Interviewer: The target is T cell receptor alpha variable 9-2, from Boreoeutheria.

Target sequence: MNYSPGLVSLILLLLGRTRGDSVTQMEGPVTLSEEAFLTINCTYTATGYPSLFWYVQYPGEGLQLLLKATKADDKGSNKGFEATYRKETTSFHLEKGSVQVSDSAVYFCALS

Starting minibinder: SSNKKLIAMKKLENGYELFILAVDNKFELALLKDGKQKKEITIKMAKSLSDSEILSKIEKAIDKFEKFIEEKANQ

In silico complex, binder last:
Amino acid sequence: MNYSPGLVSLILLLLGRTRGDSVTQMEGPVTLSEEAFLTINCTYTATGYPSLFWYVQYPGEGLQLLLKATKADDKGSNKGFEATYRKETTSFHLEKGSVQVSDSAVYFCALS
Amino acid sequence: SSNKKLIAMKKLENGYELFILAVDNKFELALLKDGKQKKEITIKMAKSLSDSEILSKIEKAIDKFEKFIEEKANQ
């Protein structure tokens, strides 16, 4: 860890992000084996009704949107990935049943 | 120690989105529109830089993104 937790708090303040809205992503494997089932957990805390998003970054590439859900009970899907907006558990877990080596990437959960 | 971590995401003007990622000794600021990255600015966290100096560099990078957004709106 090459930065202080205090610096992160200051960055959030700079952006006007002092409200309680947040996501917590459990770190999933960056490197994947073929045909494995993948789940990357995401839970959130928000005031109001956020949209939820998964972004992906493949090696050497920029960030791109993978999928989104705009309201409770919506399911986003793309490239065999799915995530369901679950208000009862405040979660948006990313799942794929048959991963490929080409799915090796960094995945990010976000809200807005 | 090489894991990227999403620090913040914020909506900007005209449908742009700002992402701030932390990786190793760096912050990577990405500007996206329509789910695709359009620009990136990297800020290195050298031991000689204070938190306020790093914040100033982040603020200047955001200013550059806002100017880019304004330029695109005028094209």
């Amino acid at each position: 860890m090459n930065y202080s937790p205090g610096l992160v708090s200051l960055i959030l303040l700079l952006l006007g992000r002092t409200r309680g809205d947040s996501v917590t992503q459990m770190e999933g494997p960056v490197t994947l084996s073929e045909e494995a089932f993948l789940t990357i957990n995401c839970t959130y805390t928000a005031t109001g009704y956020p949209s939820l998003f998964w972004y992906v970054q493949y090696p050497g590439e920029g960030l791109q949107l993978l999928l989104k859900a705009t309201k409770a009970d919506d399911k986003g899907s793309n490239k065999g990935f799915e995530a369901t907006y679950r208000k009862e558990t405040t979660s948006f877990h990313l799942e794929k049943g048959s991963v490929q080596v080409s799915d090796s990437a960094v995945y990010f959960c976000a809200l807005s | 120690s090489s894991n990227k971590k999403l620090i913040a995401m914020k909506k900007l003007e005209n449908g742009y989105e700002l992402f701030i990622l932390a990786v190793d000794n760096k912050f990577e600021l990405a500007l996206l529109k329509d789910g695709k990255q359009k620009k990136e600015i990297t800020i290195k966290m050298a031991k000689s830089l204070s938190d306020s100096e790093i914040l100033s560099k982040i603020e200047k990078a955001i200013d550059k993104f806002e100017k880019f957004i304004e330029e695109k709106a005028n094209q």

Designer: Nothing here is measured; the structures and all effects on binding are a model's predictions.

Interviewer: The first round makes the binder substitutions M9I and D24G. What happens?

Designer: Predicted binding is essentially unchanged, so the starting design remains the current lead. On the first strand, Ile9 keeps Met9's backbone hydrogen bond to the target's Arg17 but gives up packing against Phe53 and Ser112. Loop position 24 only grazes the target either way.

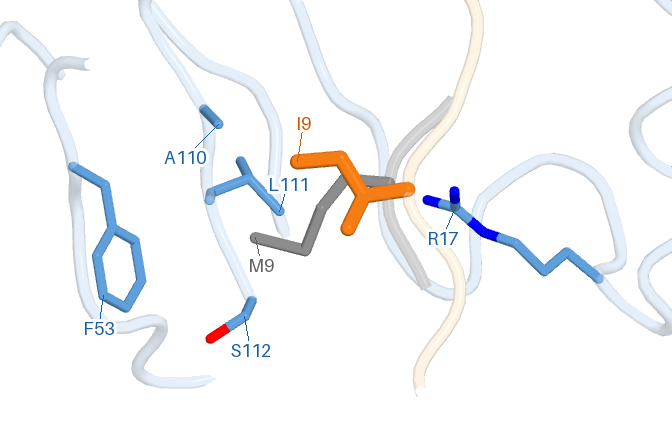
M9I near target Arg17, Phe53 and Ser112, with the old side chain gray, the new one orange and target residues blue. Only one of the repeated predictions is pictured each time, with dashes for its possible hydrogen bonds; the text counts only contacts that most of the models share.

Interviewer: What about K4E with L6I?

Designer: They are predicted to impair binding severely, leaving no reliable pose. The binder's Lys4, in a loop, hydrogen-bonds to the target's Gln57, and both it and Leu6 on the first strand rest against the target's Phe108. Reversing the charge or moving the leucine's branch could upset that patch.

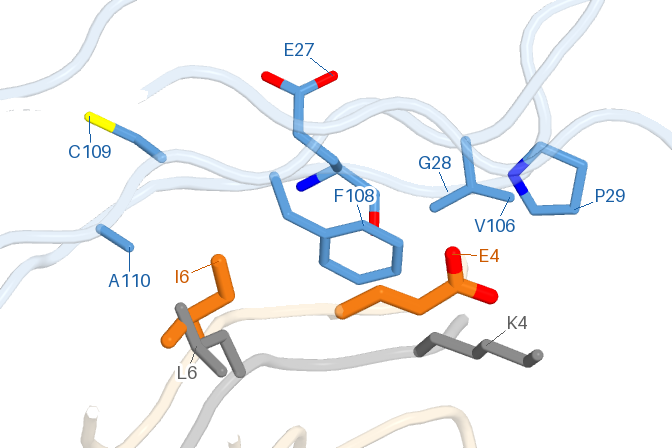
K4E and L6I near target Val106, Phe108 and Ala110.

Interviewer: And K4Q with K5L?

Designer: The calculation strongly disfavors them and cannot place the binder convincingly. The binder's Lys5 only brushes target Tyr3 and Phe108, so I suspect Lys4, whose reach and charge neither glutamine nor glutamate reproduces. It never changes alone, though.

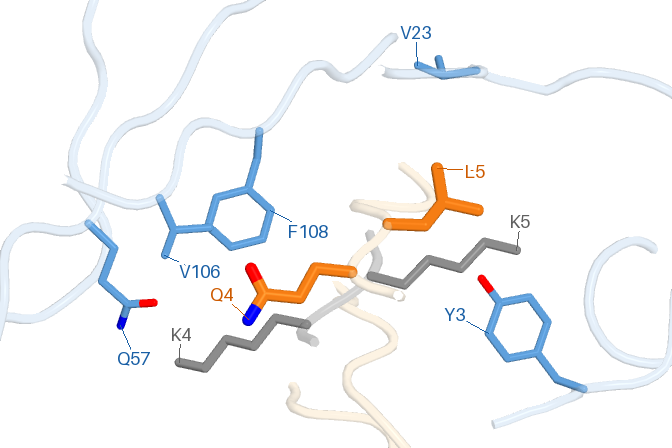
K4Q and K5L near target Tyr3, Gln57 and Phe108.

Interviewer: How do A22V and L32F fare?

Designer: They underperform badly in silico, with no trustworthy pose. Ala22 on the binder's second strand sits against the target's Tyr3, and Leu32 on the third against Tyr55 and Leu63. Both replacements stay hydrophobic but add bulk, perhaps more than one of these sites can hold.

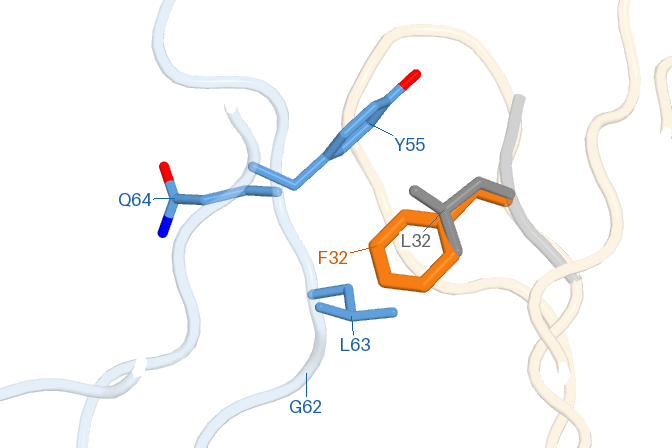
L32F, laid onto the earlier pose, near target Tyr55 and Leu63.

Interviewer: What comes of V23H with D24G?

Designer: This pair is predicted to improve binding and becomes the current lead. The contacts don't explain why. Position 23 on the second strand has no lasting target contact before or after, and Gly24 skims target Met1 and Asn2, where Asp24 skimmed Asn2. Glycine may ease the loop's turn, but it brought no net gain alongside M9I.

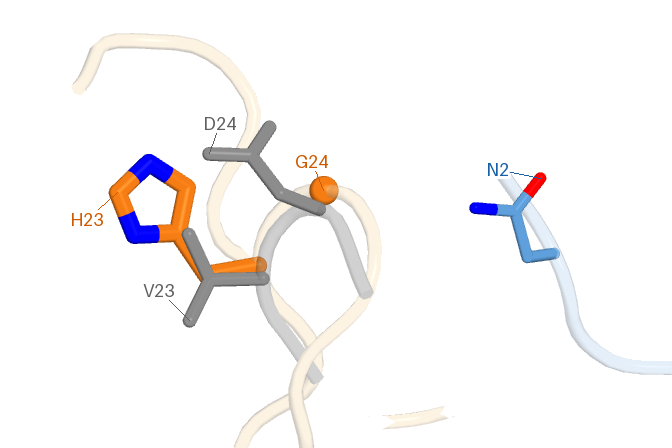
D24G and V23H near target Asn2.

Interviewer: On that background, what do K5P and L6E do?

Designer: They are predicted to be very damaging, and no dependable pose emerges. In the current lead, both first-strand residues touch the target only lightly, near its Phe108. Proline removes a backbone hydrogen-bond donor and may distort the strand, while glutamate would bring charge to a nonpolar surface.

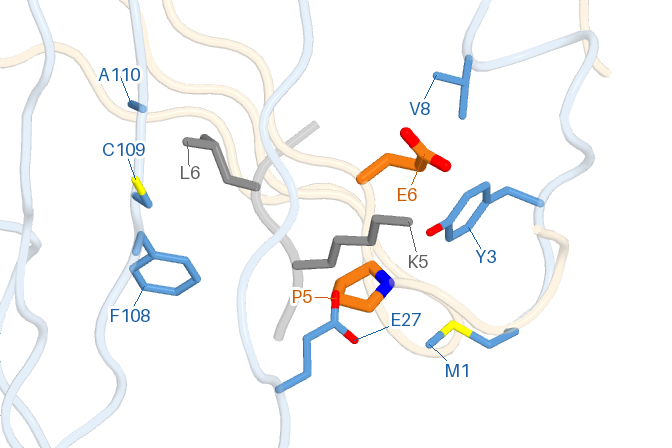
L6E and K5P, laid onto the earlier pose, near target Tyr3, Phe108 and Ala110.

Interviewer: How about E17D with I20R?

Designer: Predicted binding is sharply impaired, and the pose is uncertain. On the binder's second strand, Glu17 hydrogen-bonds to the target's Tyr55, and Ile20 lies lightly against Ile11 and Leu15 of a target helix. Aspartate may fall short of the tyrosine, and arginine seems ill suited to that greasy helix face.

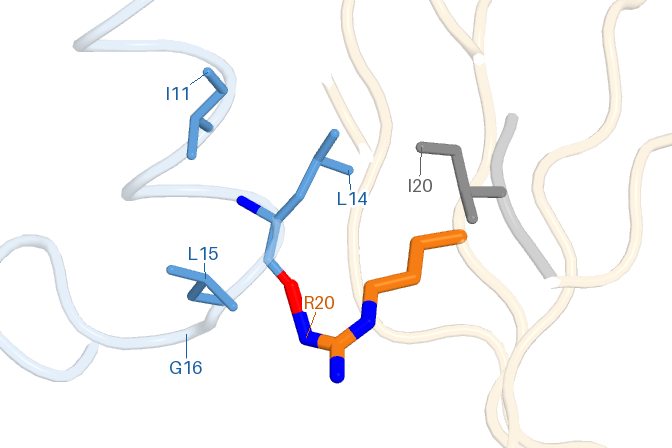
I20R near target Ile11, Leu14 and Leu15.

Interviewer: What is the verdict on L32E and Q37N?

Designer: The calculation disfavors them. The binder's Glu32 hydrogen-bonds to the backbone of target Leu63 but no longer packs against Tyr55. On the fourth strand, Gln37 lay against target Gly62 and made two kinds of hydrogen bond to Leu63's backbone, whereas the shorter Asn37 holds no steady contact. Hydrogen bonds from the binder's Lys4, Lys10 and Gly35 also vanish, and new packing by Leu6 and Met9 apparently cannot compensate.

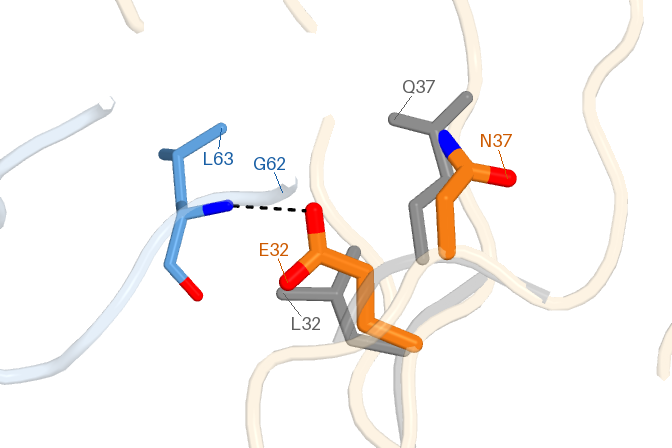
L32E and Q37N near target Gly62 and Leu63, with the old binder laid onto the new pose.

Interviewer: Take Q37V with M45D.

Designer: That variant underperforms by a wide margin in silico and cannot be positioned with confidence. Valine lacks the amide with which the binder's Gln37 reaches target Leu63's backbone. Met45, in a binder loop, leans on the target's Tyr3, where a short, charged aspartate is probably a poor substitute.

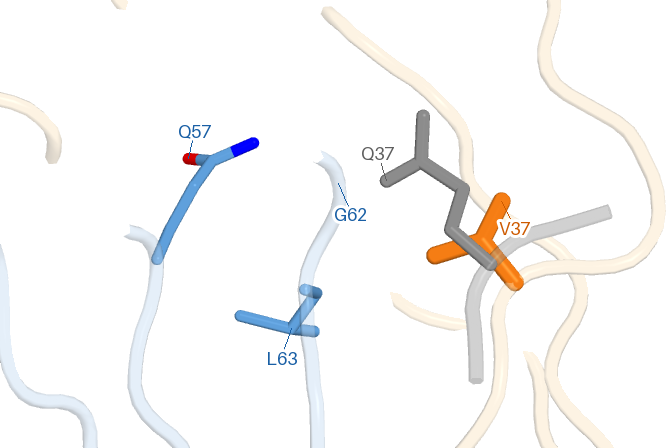
Q37V near target Gln57, Gly62 and Leu63.

Interviewer: Where do I7V and M9W leave things?

Designer: They are predicted to impair binding. On the first strand, Ile7 packed against the target's Tyr3, while the smaller Val7 meets Val8 instead. Trp9 retains the backbone bond to target Arg17 and the packing on Ser112, and adds Leu111. Covering more of the target evidently doesn't guarantee a better prediction.

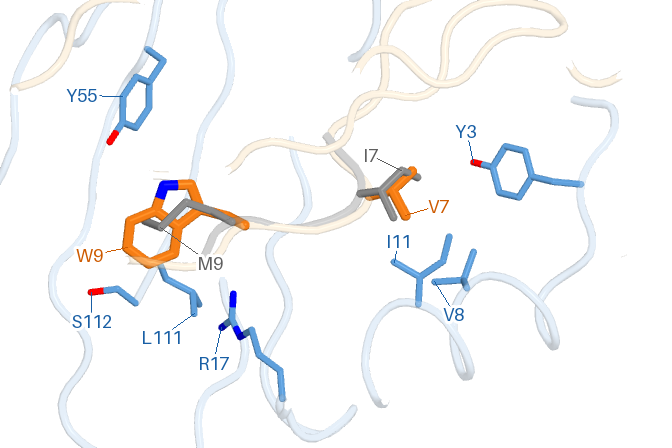
M9W and I7V near target Tyr3, Val8, Arg17, Leu111 and Ser112.

Interviewer: And L32K with Q37G?

Designer: They are heavily disfavored by the calculation, which finds no credible pose. Lysine would bring charge to where the binder's Leu32 meets target Tyr55 and Leu63, and glycine removes Gln37's hydrogen-bonding side chain. As with the glutamate and asparagine pair, the two effects cannot be separated.

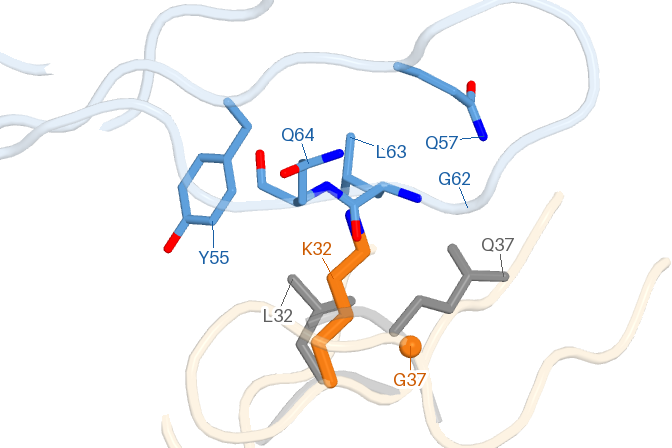
Q37G and L32K, laid onto the earlier pose, near target Tyr55, Gly62 and Leu63.

Interviewer: What follows from K11V and F19Q?

Designer: A large drop in predicted binding, with the pose unresolved. Lys11 on the binder's first strand hardly reaches the target's Ser112, but Phe19 on the second packs against Tyr55 and Leu63. Trading that aromatic ring for a polar amide is the likelier cause.

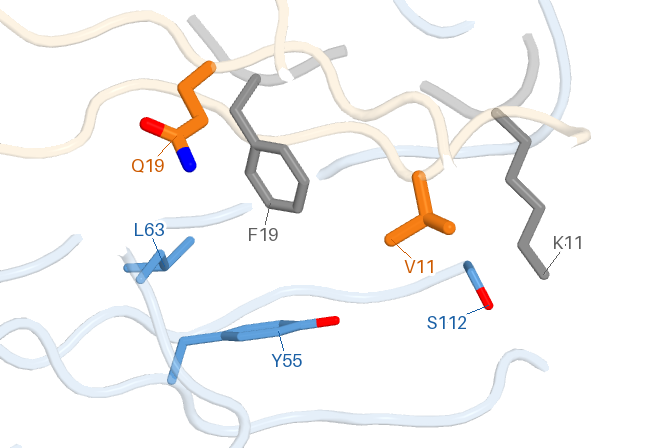
F19Q and K11V near target Tyr55, Leu63 and Ser112.

Interviewer: How does S1W with G35L do?

Designer: It is predicted to be highly damaging, and the binder's placement is unreliable. Its terminal Ser1 has no persistent target contact, while Gly35, in a loop, makes a backbone hydrogen bond with the target's Leu65. That loop may need a shape that glycine adopts more easily than leucine, though the bulky tryptophan could also interfere.

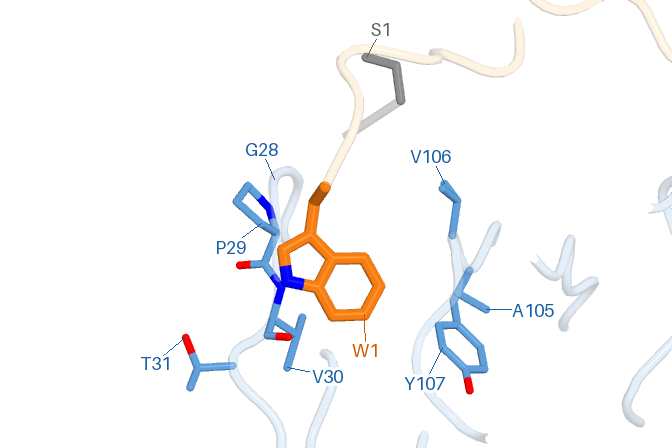
S1W, laid onto the earlier pose, near target Pro29, Val106 and Tyr107.

Interviewer: What if M9I is paired with K11P?

Designer: The combination outperforms the current lead in silico and replaces it. The binder's Met9 bonded to the target's Arg17 and packed on Ser112; Ile9 instead pairs backbones with Arg19 and packs against it. Pro11 brushes target Arg17. The binder's Ile20, Leu55 and Ile58 gain packing on the target helix, although some contacts go, including Glu17's bond to Tyr55. M9I brought no gain in its earlier pairing, so proline may help set this arrangement, but it is never tested alone.

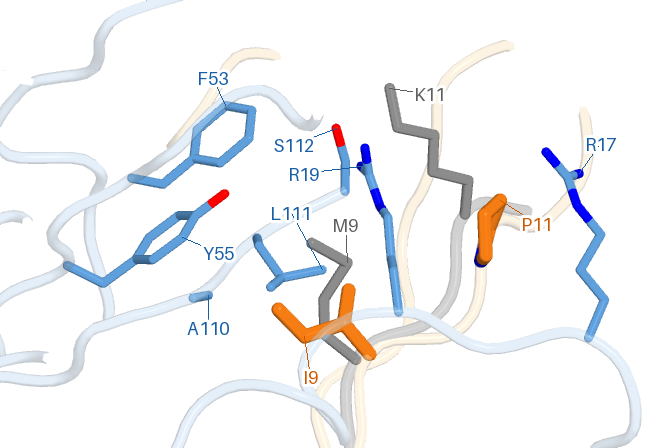
M9I and K11P near target Arg17, Arg19 and Ser112.

Interviewer: From there, what about G35S and E59Q?

Designer: These underperform in silico. The binder's Ser35 keeps the backbone bond to target Leu65 and even packs against it, while Gln59 on the binder's helix only grazes target Leu14, where Glu59 packed. That loosening could matter, as could loop strain, since both replacements of Gly35 come with a predicted loss.

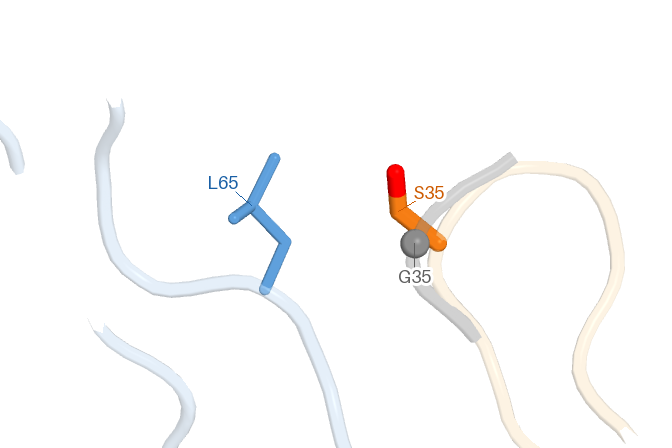
G35S near target Leu65.

Interviewer: How do K10R and F27A turn out?

Designer: They are predicted to impair binding greatly. Phe27 on the binder's third strand packs against the target's Tyr3, Leu7 and Ile11, and alanine keeps none of that, probably leaving a hollow. On the first strand, Arg10 still rests on target Leu15 but lacks Lys10's hydrogen bond to its backbone, so both substitutions give something up.

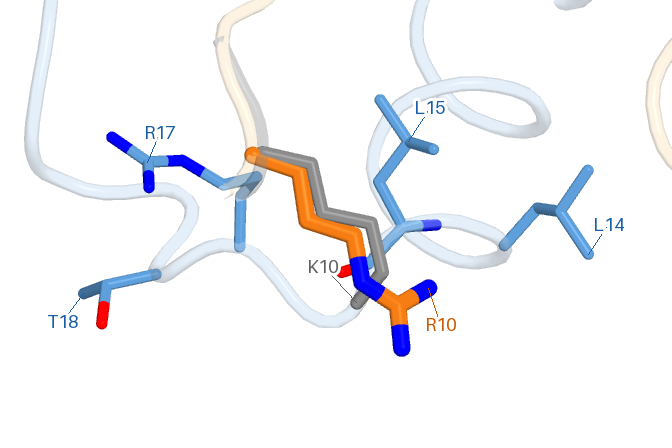
K10R near target Leu14, Leu15 and Arg17.

Interviewer: What do D51V and I54V bring?

Designer: They are predicted to be advantageous, and the variant becomes the current lead. On the binder's helix, Asp51 hydrogen-bonded to the target's Ser4, and both it and Ile54 packed against Leu7. The valines touch this region only lightly. Elsewhere, the binder's Gly24 gains a backbone bond with target Tyr3, Met45 packs on Asn2 and Pro11 on Arg19, while Leu55 leaves Leu7. Removing a charge and trimming bulk may let the target's N-terminus settle better.

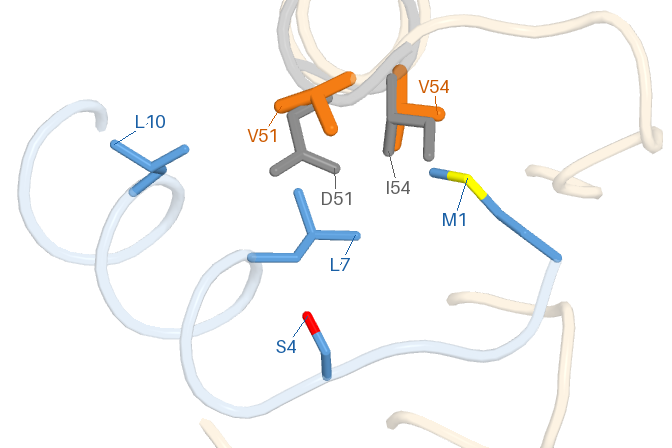
D51V and I54V near target Met1, Ser4, Leu7 and Leu10.

Interviewer: And S2L with K39R?

Designer: They are predicted to be tolerated, with no real gain, so the current lead stands. Near the binder's N-terminus, Leu2 just brushes the target's Pro29, and position 39 on the fourth strand has no steady contact as either residue. Pro11 loses its packing on target Arg19 at no evident cost.

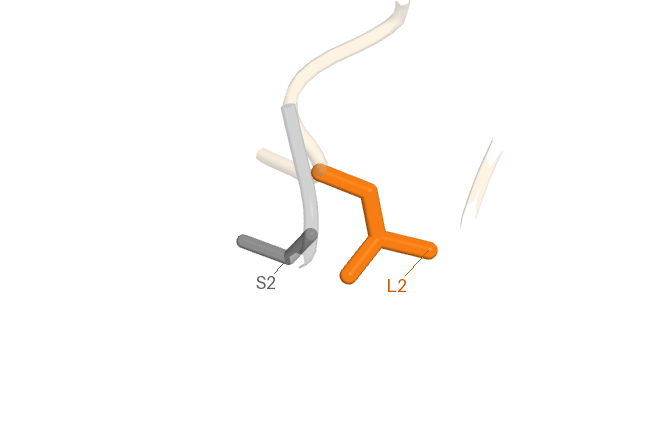
S2L, with no target residue close enough to be drawn.

Interviewer: Which design comes out best overall?

Designer: The one carrying V23H, D24G, M9I, K11P, D51V and I54V. The calculation favors it far above the start and is confident of its interface.

Final minibinder: SSNKKLIAIKPLENGYELFILAHGNKFELALLKDGKQKKEITIKMAKSLSVSEVLSKIEKAIDKFEKFIEEKANQ

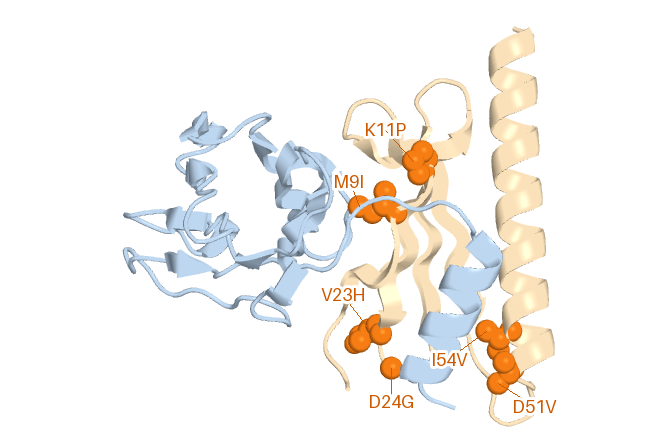
The whole final complex, target pale blue and binder pale orange, with side chains that differ from the start as orange spheres.

Interviewer: So what does this target want from a binder?

Designer: The predictions favor hydrophobic cover for two regions. The target's N-terminal stretch, from Tyr3 to Leu15, is met by the binder's aromatic Phe27, small Ala22 and nonpolar Ile7, Ile20, Met45, Leu55 and Ile58, with valines at 51 and 54 and Glu59 against target Leu14. On the target's sheet face, Tyr55 and Leu63 take the binder's Phe19 and Leu32, while Phe108 takes Leu6 and Leu21.

Around these, the predictions favor well-placed polar contacts: binder Lys4 to target Gln57, Lys10 to Leu15's backbone and Gln37 to Leu63's backbone. The binder's Gly24 and Gly35 pair backbones with target Tyr3 and Leu65. The target's Arg19 is held by Ile9, Pro11 and a salt bridge from Glu17.

Because substitutions come in pairs, individual blame is an inference. Still, the predictions argue against putting charged or polar groups at binder positions 6, 19, 20, 32 and 45, shrinking Phe27, enlarging Ala22 or Leu32, and replacing Lys4, Gly35 or Gln37.